Target, Mediator of RNA polymerase II transcription subunit 21 from Polaromonas sp.: MGQPDTSRSLLAALDQNDAVKEEVKQSADELLVVNAVLKSQLPDHTQQGDVAIALKRTDAIEERIQESVEGLAAVNQLLENEIEERINLERELLATKSALAKSQVAPAQA

Starting binder, an 81-residue minibinder: MTWEEAWEMLLRKLIRRIKIIAKLKEMAEKAEEEDDSGGSEAERLARSFIRAIIELLEETVDILIIILKAIDKEMMREEEE

A model of the two together, with the target as the first chain:
Amino acid sequence: MGQPDTSRSLLAALDQNDAVKEEVKQSADELLVVNAVLKSQLPDHTQQGDVAIALKRTDAIEERIQESVEGLAAVNQLLENEIEERINLERELLATKSALAKSQVAPAQA
Amino acid sequence: MTWEEAWEMLLRKLIRRIKIIAKLKEMAEKAEEEDDSGGSEAERLARSFIRAIIELLEETVDILIIILKAIDKEMMREEEE
């Protein structure tokens, strides 16, 4: 199975996923701040009924978004580690094969 | 902070969120086209988190519009004073 090209393609996709994940995290952080500011500055009479429910629901959903982002980050890190380990093992295999080939030629002189 | 500043700030964040949803949907559609038995379990889980994030973001769009409308009403009330 051809792994080197597949492994590099997966790492590139993970890098792009990580960039979008950071955009999502930043967006969620910003809206939590915005919601806190709105709660402090909106008059009490506007923070009743549908608006109060909306402010509470937005905070809860933004926190769930952050939890999902953390889950995605953990999974992406595991994937990245696995792919990097495969690449490193392939490098070590090639280096070991090269060293073995040299050792088979070189020992005749010692 | 004025009500106009709050409205513009929230609208900018809502527009950014809509753009992020579009990027995530493009990524999810690409991953679905490549979804075969060759993927790892971690890769499948990552796609599952992306879909969950899209759903959560879309839920907030409708809710943020409710908040924007409430701010808009306050801006109109203050202008009439």

The site runs along the target's helices. The binder's first helix faces target residues from Asn17 to the loop at Leu42 and Pro43, while its second lies mainly along the stretch from Ala54 to Leu79. All structures and binding changes here come from computation, not from the lab. Each round edits the parent, meaning the best binder so far.

The first round combines Leu10Gln, Leu24Thr and Ala70Gln. Binder Leu24 rests on target Val20, Leu10 grazes target Leu31, Val34 and Leu38, and Ala70 grazes target Val51. Are these edits expected to enhance or reduce affinity?

They are expected to reduce it greatly, and no reliable pose emerges. All three put polar groups against nonpolar surface, a plausible cause, though none is tested alone.

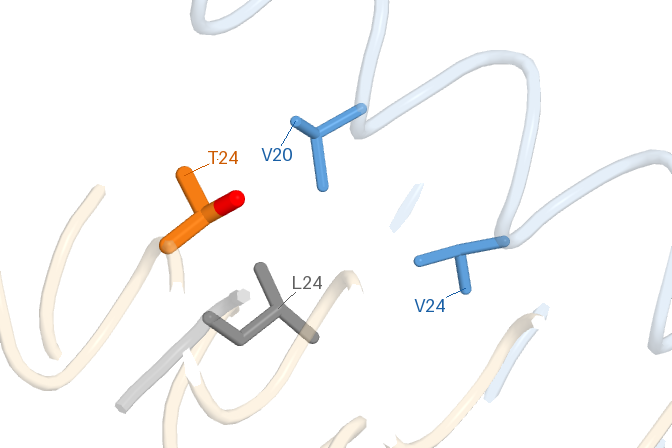
Leu24Thr, overlaid on the parent's pose, near target Val20 and Val24, with the old side chain gray, the new one orange and target residues blue. Dashes in these pictures mark polar contacts in a single prediction; the description keeps to bonds found in a majority of the models.

Binder Ala31 has no lasting contact with the target. How would you categorise Ala31Gln: affinity-enhancing, reducing or neutral?

It is predicted to be enhancing. Gln31 hydrogen-bonds to target Asn17, probably because its longer side chain reaches a polar partner that alanine cannot. This variant becomes the parent.

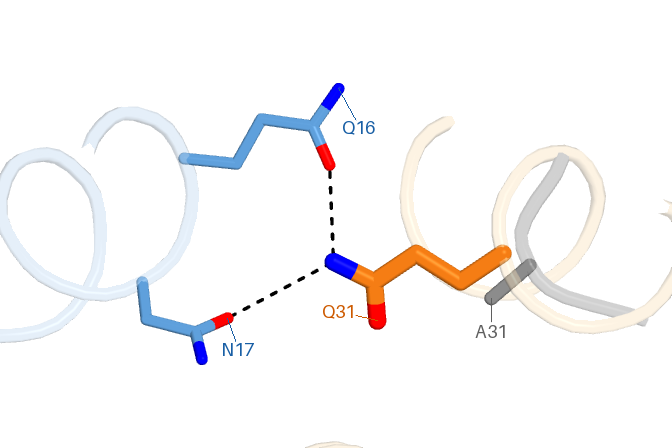
Ala31Gln beside target Gln16 and Asn17.

Binder Ile50 sits against target Leu72. Does Ile50Leu retain, exceed or fall short of the parent's binding?

It falls far short in the prediction. Leu50 meets target Val20 instead, and binder Arg17 loses its salt bridge to target Glu62. The two side chains are equally large and oily, so branching probably matters here. The parent stays.

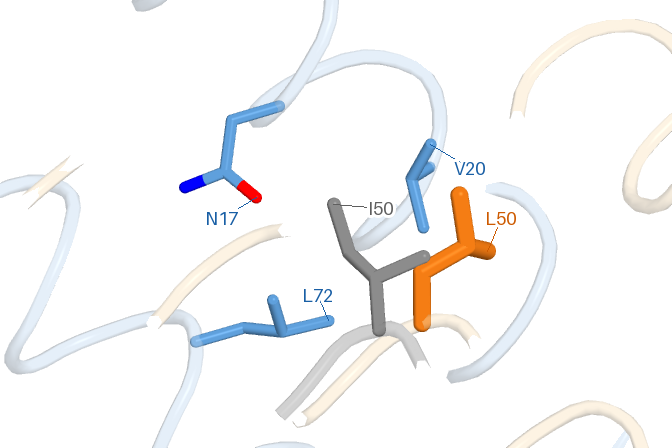
Ile50Leu among target Asn17, Val20 and Leu72.

Ile50Leu now comes with Leu57Tyr and Leu64Glu. Binder Leu57 contacts target Ile65, and Leu64 contacts target Leu31. Is the set expected to raise or lower affinity?

It is expected to lower it sharply. Tyr57 hydrogen-bonds to target Ser27 and the Val24 backbone, but Glu64 only brushes target Leu31, an unpromising neighbour for a charge. Ile50Leu alone could explain the loss, so the other edits cannot be judged.

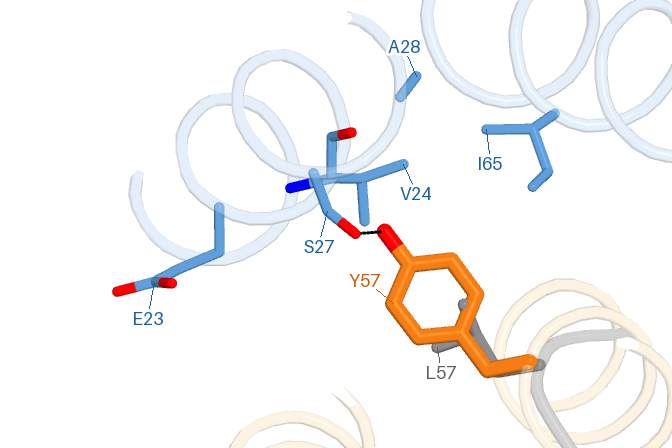
Leu57Tyr with target Val24, Ser27 and Ile65.

Binder Ala6 lightly touches target Leu38. Would you class Ala6Ile as enhancing, reducing or neutral?

The prediction is neutral. Ile6 reaches target Gln41, but a polar residue near the edge of the site probably offers it little. The edit is not kept.

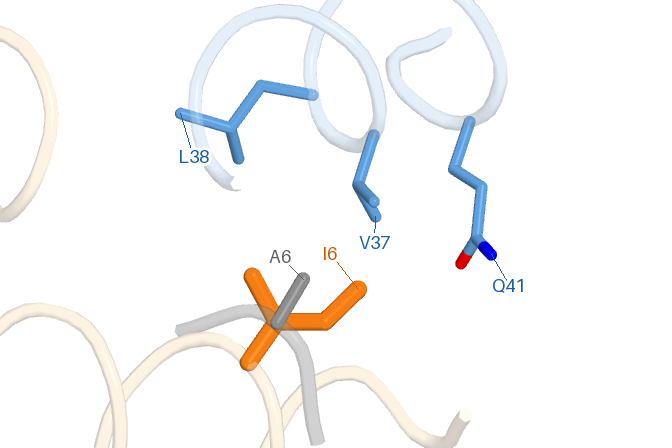
Ala6Ile near target Val37, Leu38 and Gln41.

Consider Lys13Phe, Met27Thr and Ala42Thr. Binder Lys13 lies against target Leu31 and forms a salt bridge with Glu30. Met27 touches target Gln16 and Val20, and Ala42 touches target Leu79. Does the variant match, exceed or fall short of the parent?

Its predicted binding exceeds the parent's. Phe13 gives up the salt bridge but covers target Glu30, Leu31 and Val34. Thr27 keeps only target Gln16, while Thr42 fits against target Leu78 and Leu79 and hydrogen-bonds to Glu82. Broader nonpolar cover and the new bond may both help, but the credit cannot be divided. All three edits carry forward.

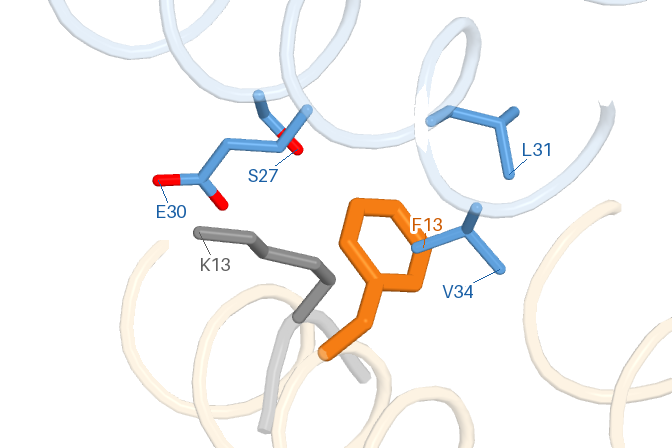
Lys13Phe with target Glu30, Leu31 and Val34.

Ser40, in the binder's loop, skims target Glu82. Is Ser40Thr expected to enhance or reduce affinity?

It is expected to do neither. Thr40 stays at the same fringe, where an extra methyl apparently adds little. Serine remains.

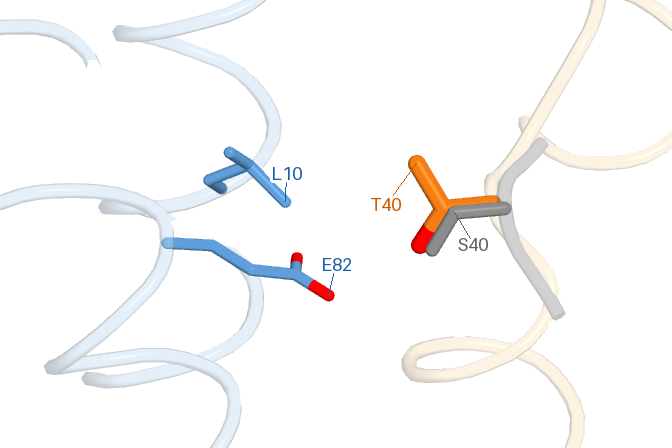
Ser40Thr near target Leu10 and Glu82.

Take Arg17Leu, Ala46Gly and Phe49Glu together. Binder Arg17 bonds to target Ser27 and Glu62, Ala46 touches target Val75, and Phe49 spans target Ser68, Gly71, Leu72 and Val75. Which category fits: enhancing, reducing or neutral?

The set is computed to be neutral and is not adopted. Leu17 and Gly46 make only faint contact, while Glu49 hydrogen-bonds to target Ser68 and stays against Gly71. Binder Glu43 also gains a bond to target Ser9. These bonds may offset the lost packing, but the contacts do not fully explain the tolerance.

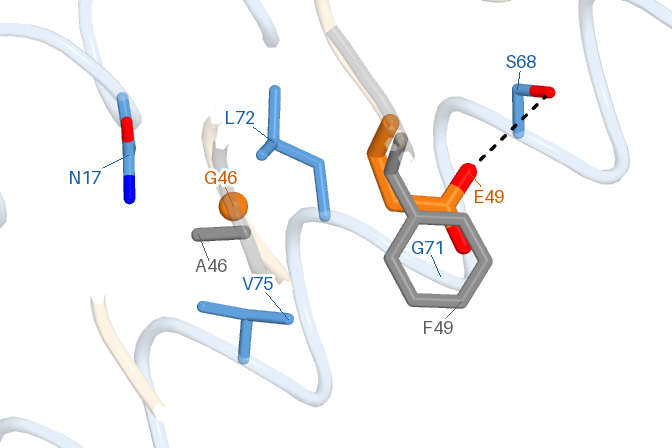
Phe49Glu and Ala46Gly with target Ser68, Gly71, Leu72 and Val75.

Ala6Met, Ser40His and Ala46Ile change binder residues that graze target Leu38, graze target Glu82 and rest on target Val75, respectively. Is the parent's binding retained, exceeded or not reached?

Predicted binding falls well short. Met6 reaches target Gln41 and Leu42, His40 bonds to target Glu82, and Ile46 meets target Asn17, Leu72, Val75 and Leu79. Yet binder Met9 loses target Val34, and Ile53 loses target Val69. Bulk at position 46 may wedge the helices apart, though no edit is isolated.

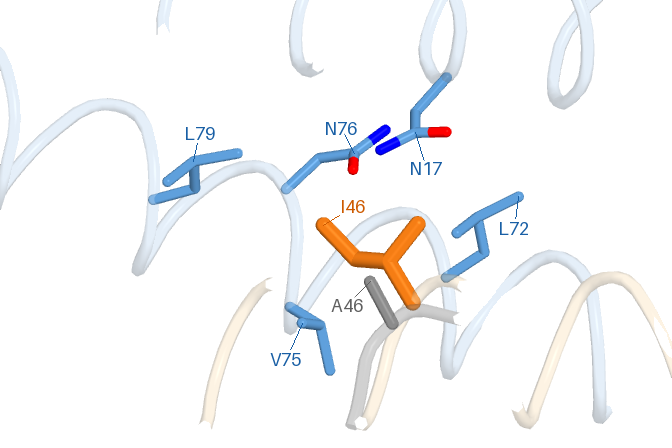
Ala46Ile among target Asn17, Leu72, Val75 and Leu79.

In Arg17Asn, Glu43Met and Phe49Leu, the binder replaces the arginine bonded to target Ser27 and Glu62, a glutamate against target Leu10, and the ring spanning target Ser68 to Val75. Should affinity rise or fall?

It is expected to fall. Asn17 on the binder keeps only the bond to target Ser27, Met43 moves to target Ala13 and Leu79, and Leu49 covers just target Gly71 and Leu72. Binder Ile50, Ile53 and Leu57 also lose contacts, suggesting a looser second helix.

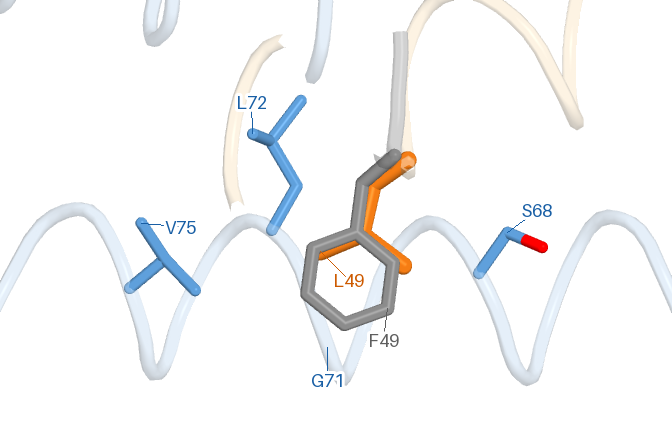
Phe49Leu with target Ser68, Gly71, Leu72 and Val75.

Now take Ser40Gln, Glu59Gln and Ile63Asn. Binder Ser40 skims target Glu82, Glu59 pairs with target Arg57 and touches Ile61, and Ile63 lies on target Ala54 and Arg57. How would you categorise the set?

It is predicted to be strongly affinity-reducing. Gln40 remains peripheral, Gln59 loses the salt bridge, and Asn63 keeps isoleucine's neighbours. Burying a polar amide at position 63 may be costly, but it is never tried alone.

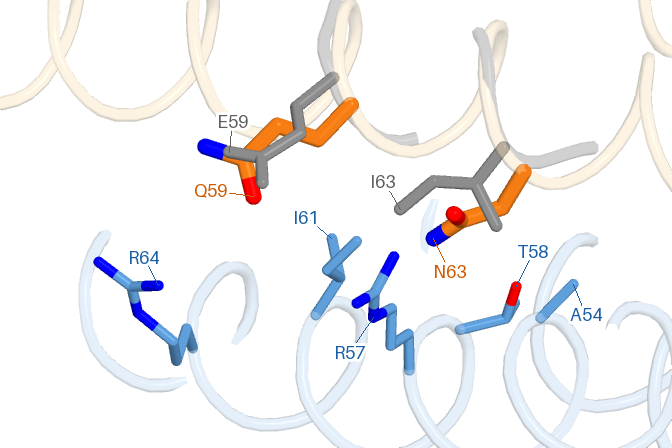
Ile63Asn and Glu59Gln near target Ala54, Arg57 and Ile61.

Binder Phe49 covers target Ser68, Gly71, Leu72 and Val75. Does Phe49Val alone retain, exceed or fall short of the parent's binding?

It is modelled to fall far short. Val49 reaches only target Leu72, and binder Ile53 and Leu57 lose target Val69 and Ile65. Valine is probably too short to span this surface, and it cannot make the hydrogen bond that glutamate did.

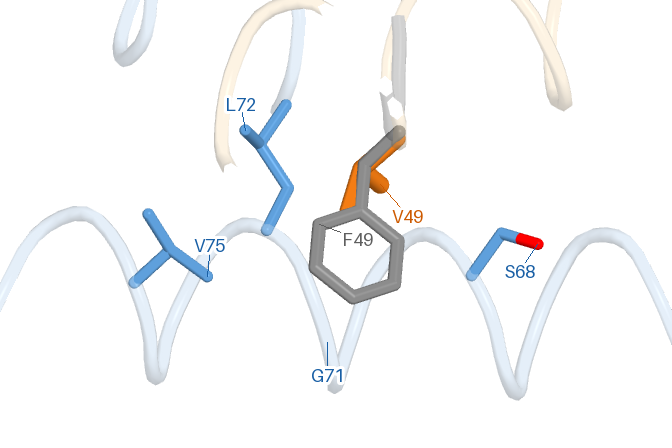
Phe49Val with target Ser68, Gly71, Leu72 and Val75.

Binder Glu59 forms a salt bridge with target Arg57 and leans on Ile61. Is Glu59Asp expected to enhance or reduce affinity?

Neither is expected. The shorter Asp59 loses the bridge and only brushes target Ile61, so this ion pair seems to contribute little. That also makes it a weak explanation for the loss in the round with Glu59Gln. The parent is unchanged.

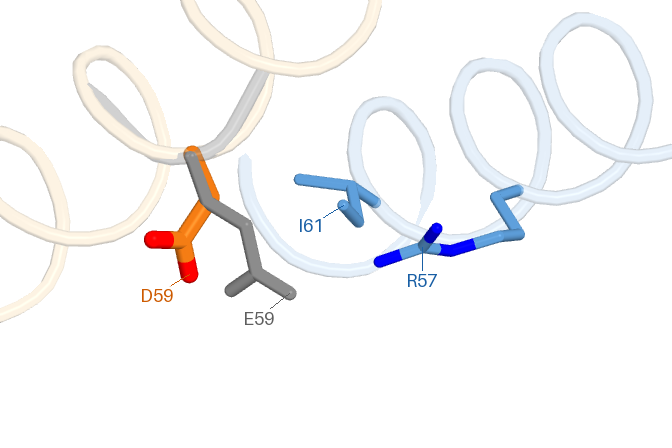
Glu59Asp beside target Arg57 and Ile61.

Ile53Gln, Leu56Phe and Thr60Leu alter the middle of the binder's second helix. Ile53 contacts target Val24, Ser68 and Val69, Leu56 contacts target Ile61, Arg64 and Ile65, and Thr60 contacts target Ile61. Is the set enhancing, reducing or neutral?

It is predicted to be greatly reducing. Gln53 bonds to target Ser68 but leaves Val69, Phe56 leaves both target isoleucines, and Leu60 adds target Leu31. Added polarity and bulk probably disturb a close nonpolar fit, with individual shares unknown.

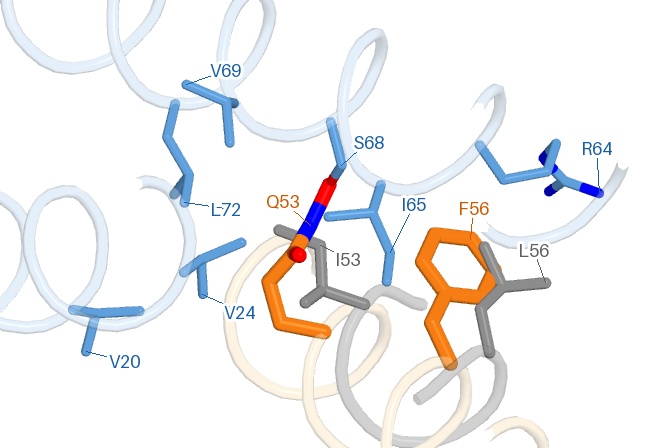
Ile53Gln and Leu56Phe with target Val24, Ile65, Ser68 and Val69.

Consider Ala52Leu, Leu57Met and Ile71Ala. Binder Ala52 grazes target Ser68, Leu57 touches target Ile65, and Ile71 touches target Leu42. Does the variant retain, exceed or fall short of the parent's binding?

It is predicted to retain it. Leu52 stays marginal, Met57 shifts to target Val24, and Ala71 still meets target Leu42. Trading one nonpolar contact for another seems tolerable here, but the edits are not kept.

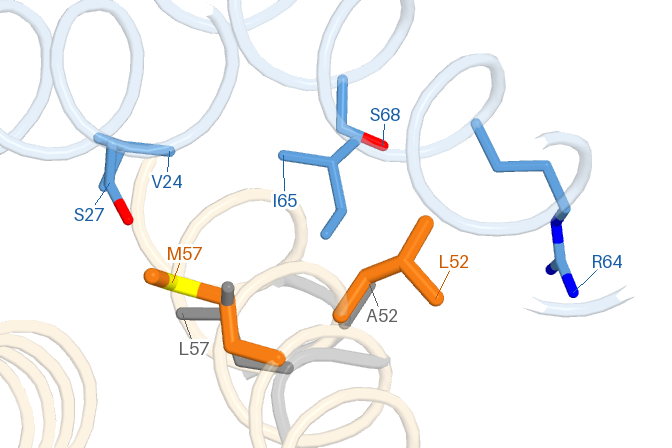
Leu57Met and Ala52Leu near target Val24, Ile65 and Ser68.

Binder Asp35 makes no persistent target contact. Is Asp35Ala expected to raise or lower affinity?

It is expected to do neither, presumably because Ala35 is just as far from the target. Aspartate stays.

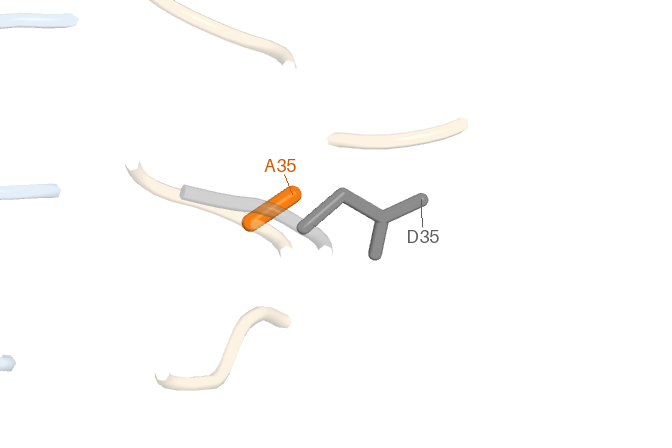
Asp35Ala, with no target residue close enough to draw.

Binder Phe13 lies across target Glu30, Leu31 and Val34. Where does Phe13Asn belong: enhancing, reducing or neutral?

It is computed to be reducing. Asn13 hydrogen-bonds to target Glu30 and the Ser27 backbone and keeps Leu31, but loses Val34. The new bonds apparently do not repay the lost nonpolar cover, which supports a real role for the ring.

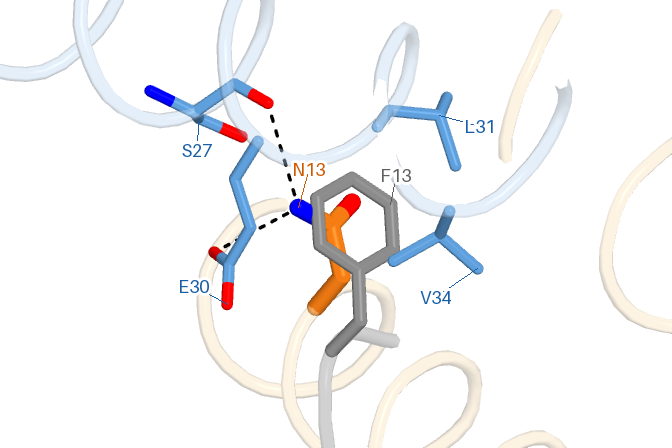
Phe13Asn with target Ser27, Glu30, Leu31 and Val34.

Arg17Phe, Phe49Ser and Ile50Val come together. Binder Arg17 bonds to target Ser27 and Glu62, Phe49 spans target Ser68 to Val75, and Ile50 now touches both Val20 and Leu72 on the target. Does the variant match, exceed or fall short of the parent?

Its predicted binding falls short. Phe17 rests on target Ser27 without arginine's bonds, while Ser49 and Val50 hardly reach their partners. Shrinking both neighbours probably leaves the surface around target Leu72 poorly covered, though the edits are not separated.

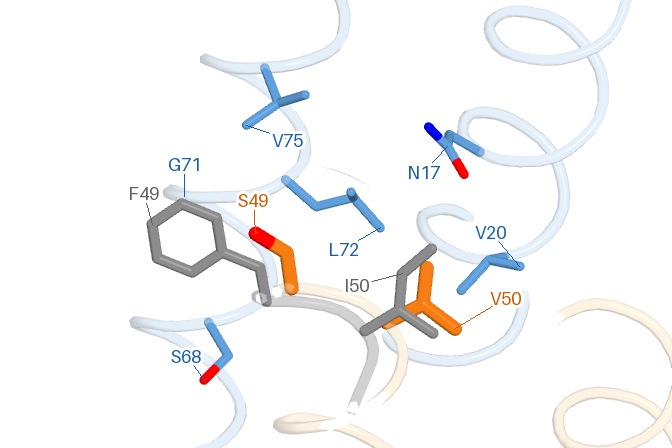
Phe49Ser and Ile50Val near target Val20, Leu72 and Val75.

The best design overall carries Lys13Phe, Met27Thr, Ala31Gln and Ala42Thr. It has a confidently modelled interface and is predicted to bind far better than the starting binder.

Its sequence: MTWEEAWEMLLRFLIRRIKIIAKLKETAEKQEEEDDSGGSETERLARSFIRAIIELLEETVDILIIILKAIDKEMMREEEE

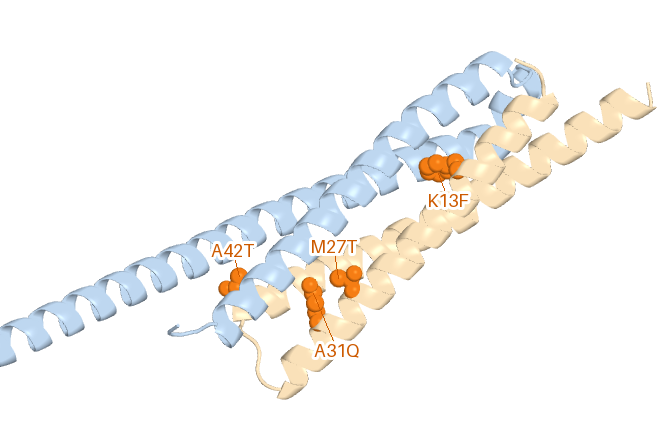
The final complex, with the target pale blue, the binder pale orange and side chains that differ from the start as orange spheres.

The predictions favor a closely fitted nonpolar strip on the binder's second helix. Ile50, Ile53, Leu56 and Ile63 carry it across target Leu72, Val69, Ile65 and Ala54, although only position 50 is tested alone, and there even leucine is disfavored. Position 49 does well with phenylalanine spanning target Ser68 to Val75, and glutamate bonded to Ser68 is tolerated in one combination. Position 46 seems best kept small. On the first helix, the predictions favor an aromatic ring at position 13 over target Leu31 and Val34, and a glutamine at 31 reaching target Gln16 and Asn17. Thr42, bonded to target Glu82, and Thr27 belong to a favorable set.

The tested single edits at binder positions 6, 35, 40 and 59 make little predicted difference, and the salt bridge from binder Arg17 can be lost without a net penalty in at least one setting. The predictions argue against short side chains at 49, sets that put polar groups on the target's nonpolar patches, and bulk that adds local contacts while loosening the rest of the interface.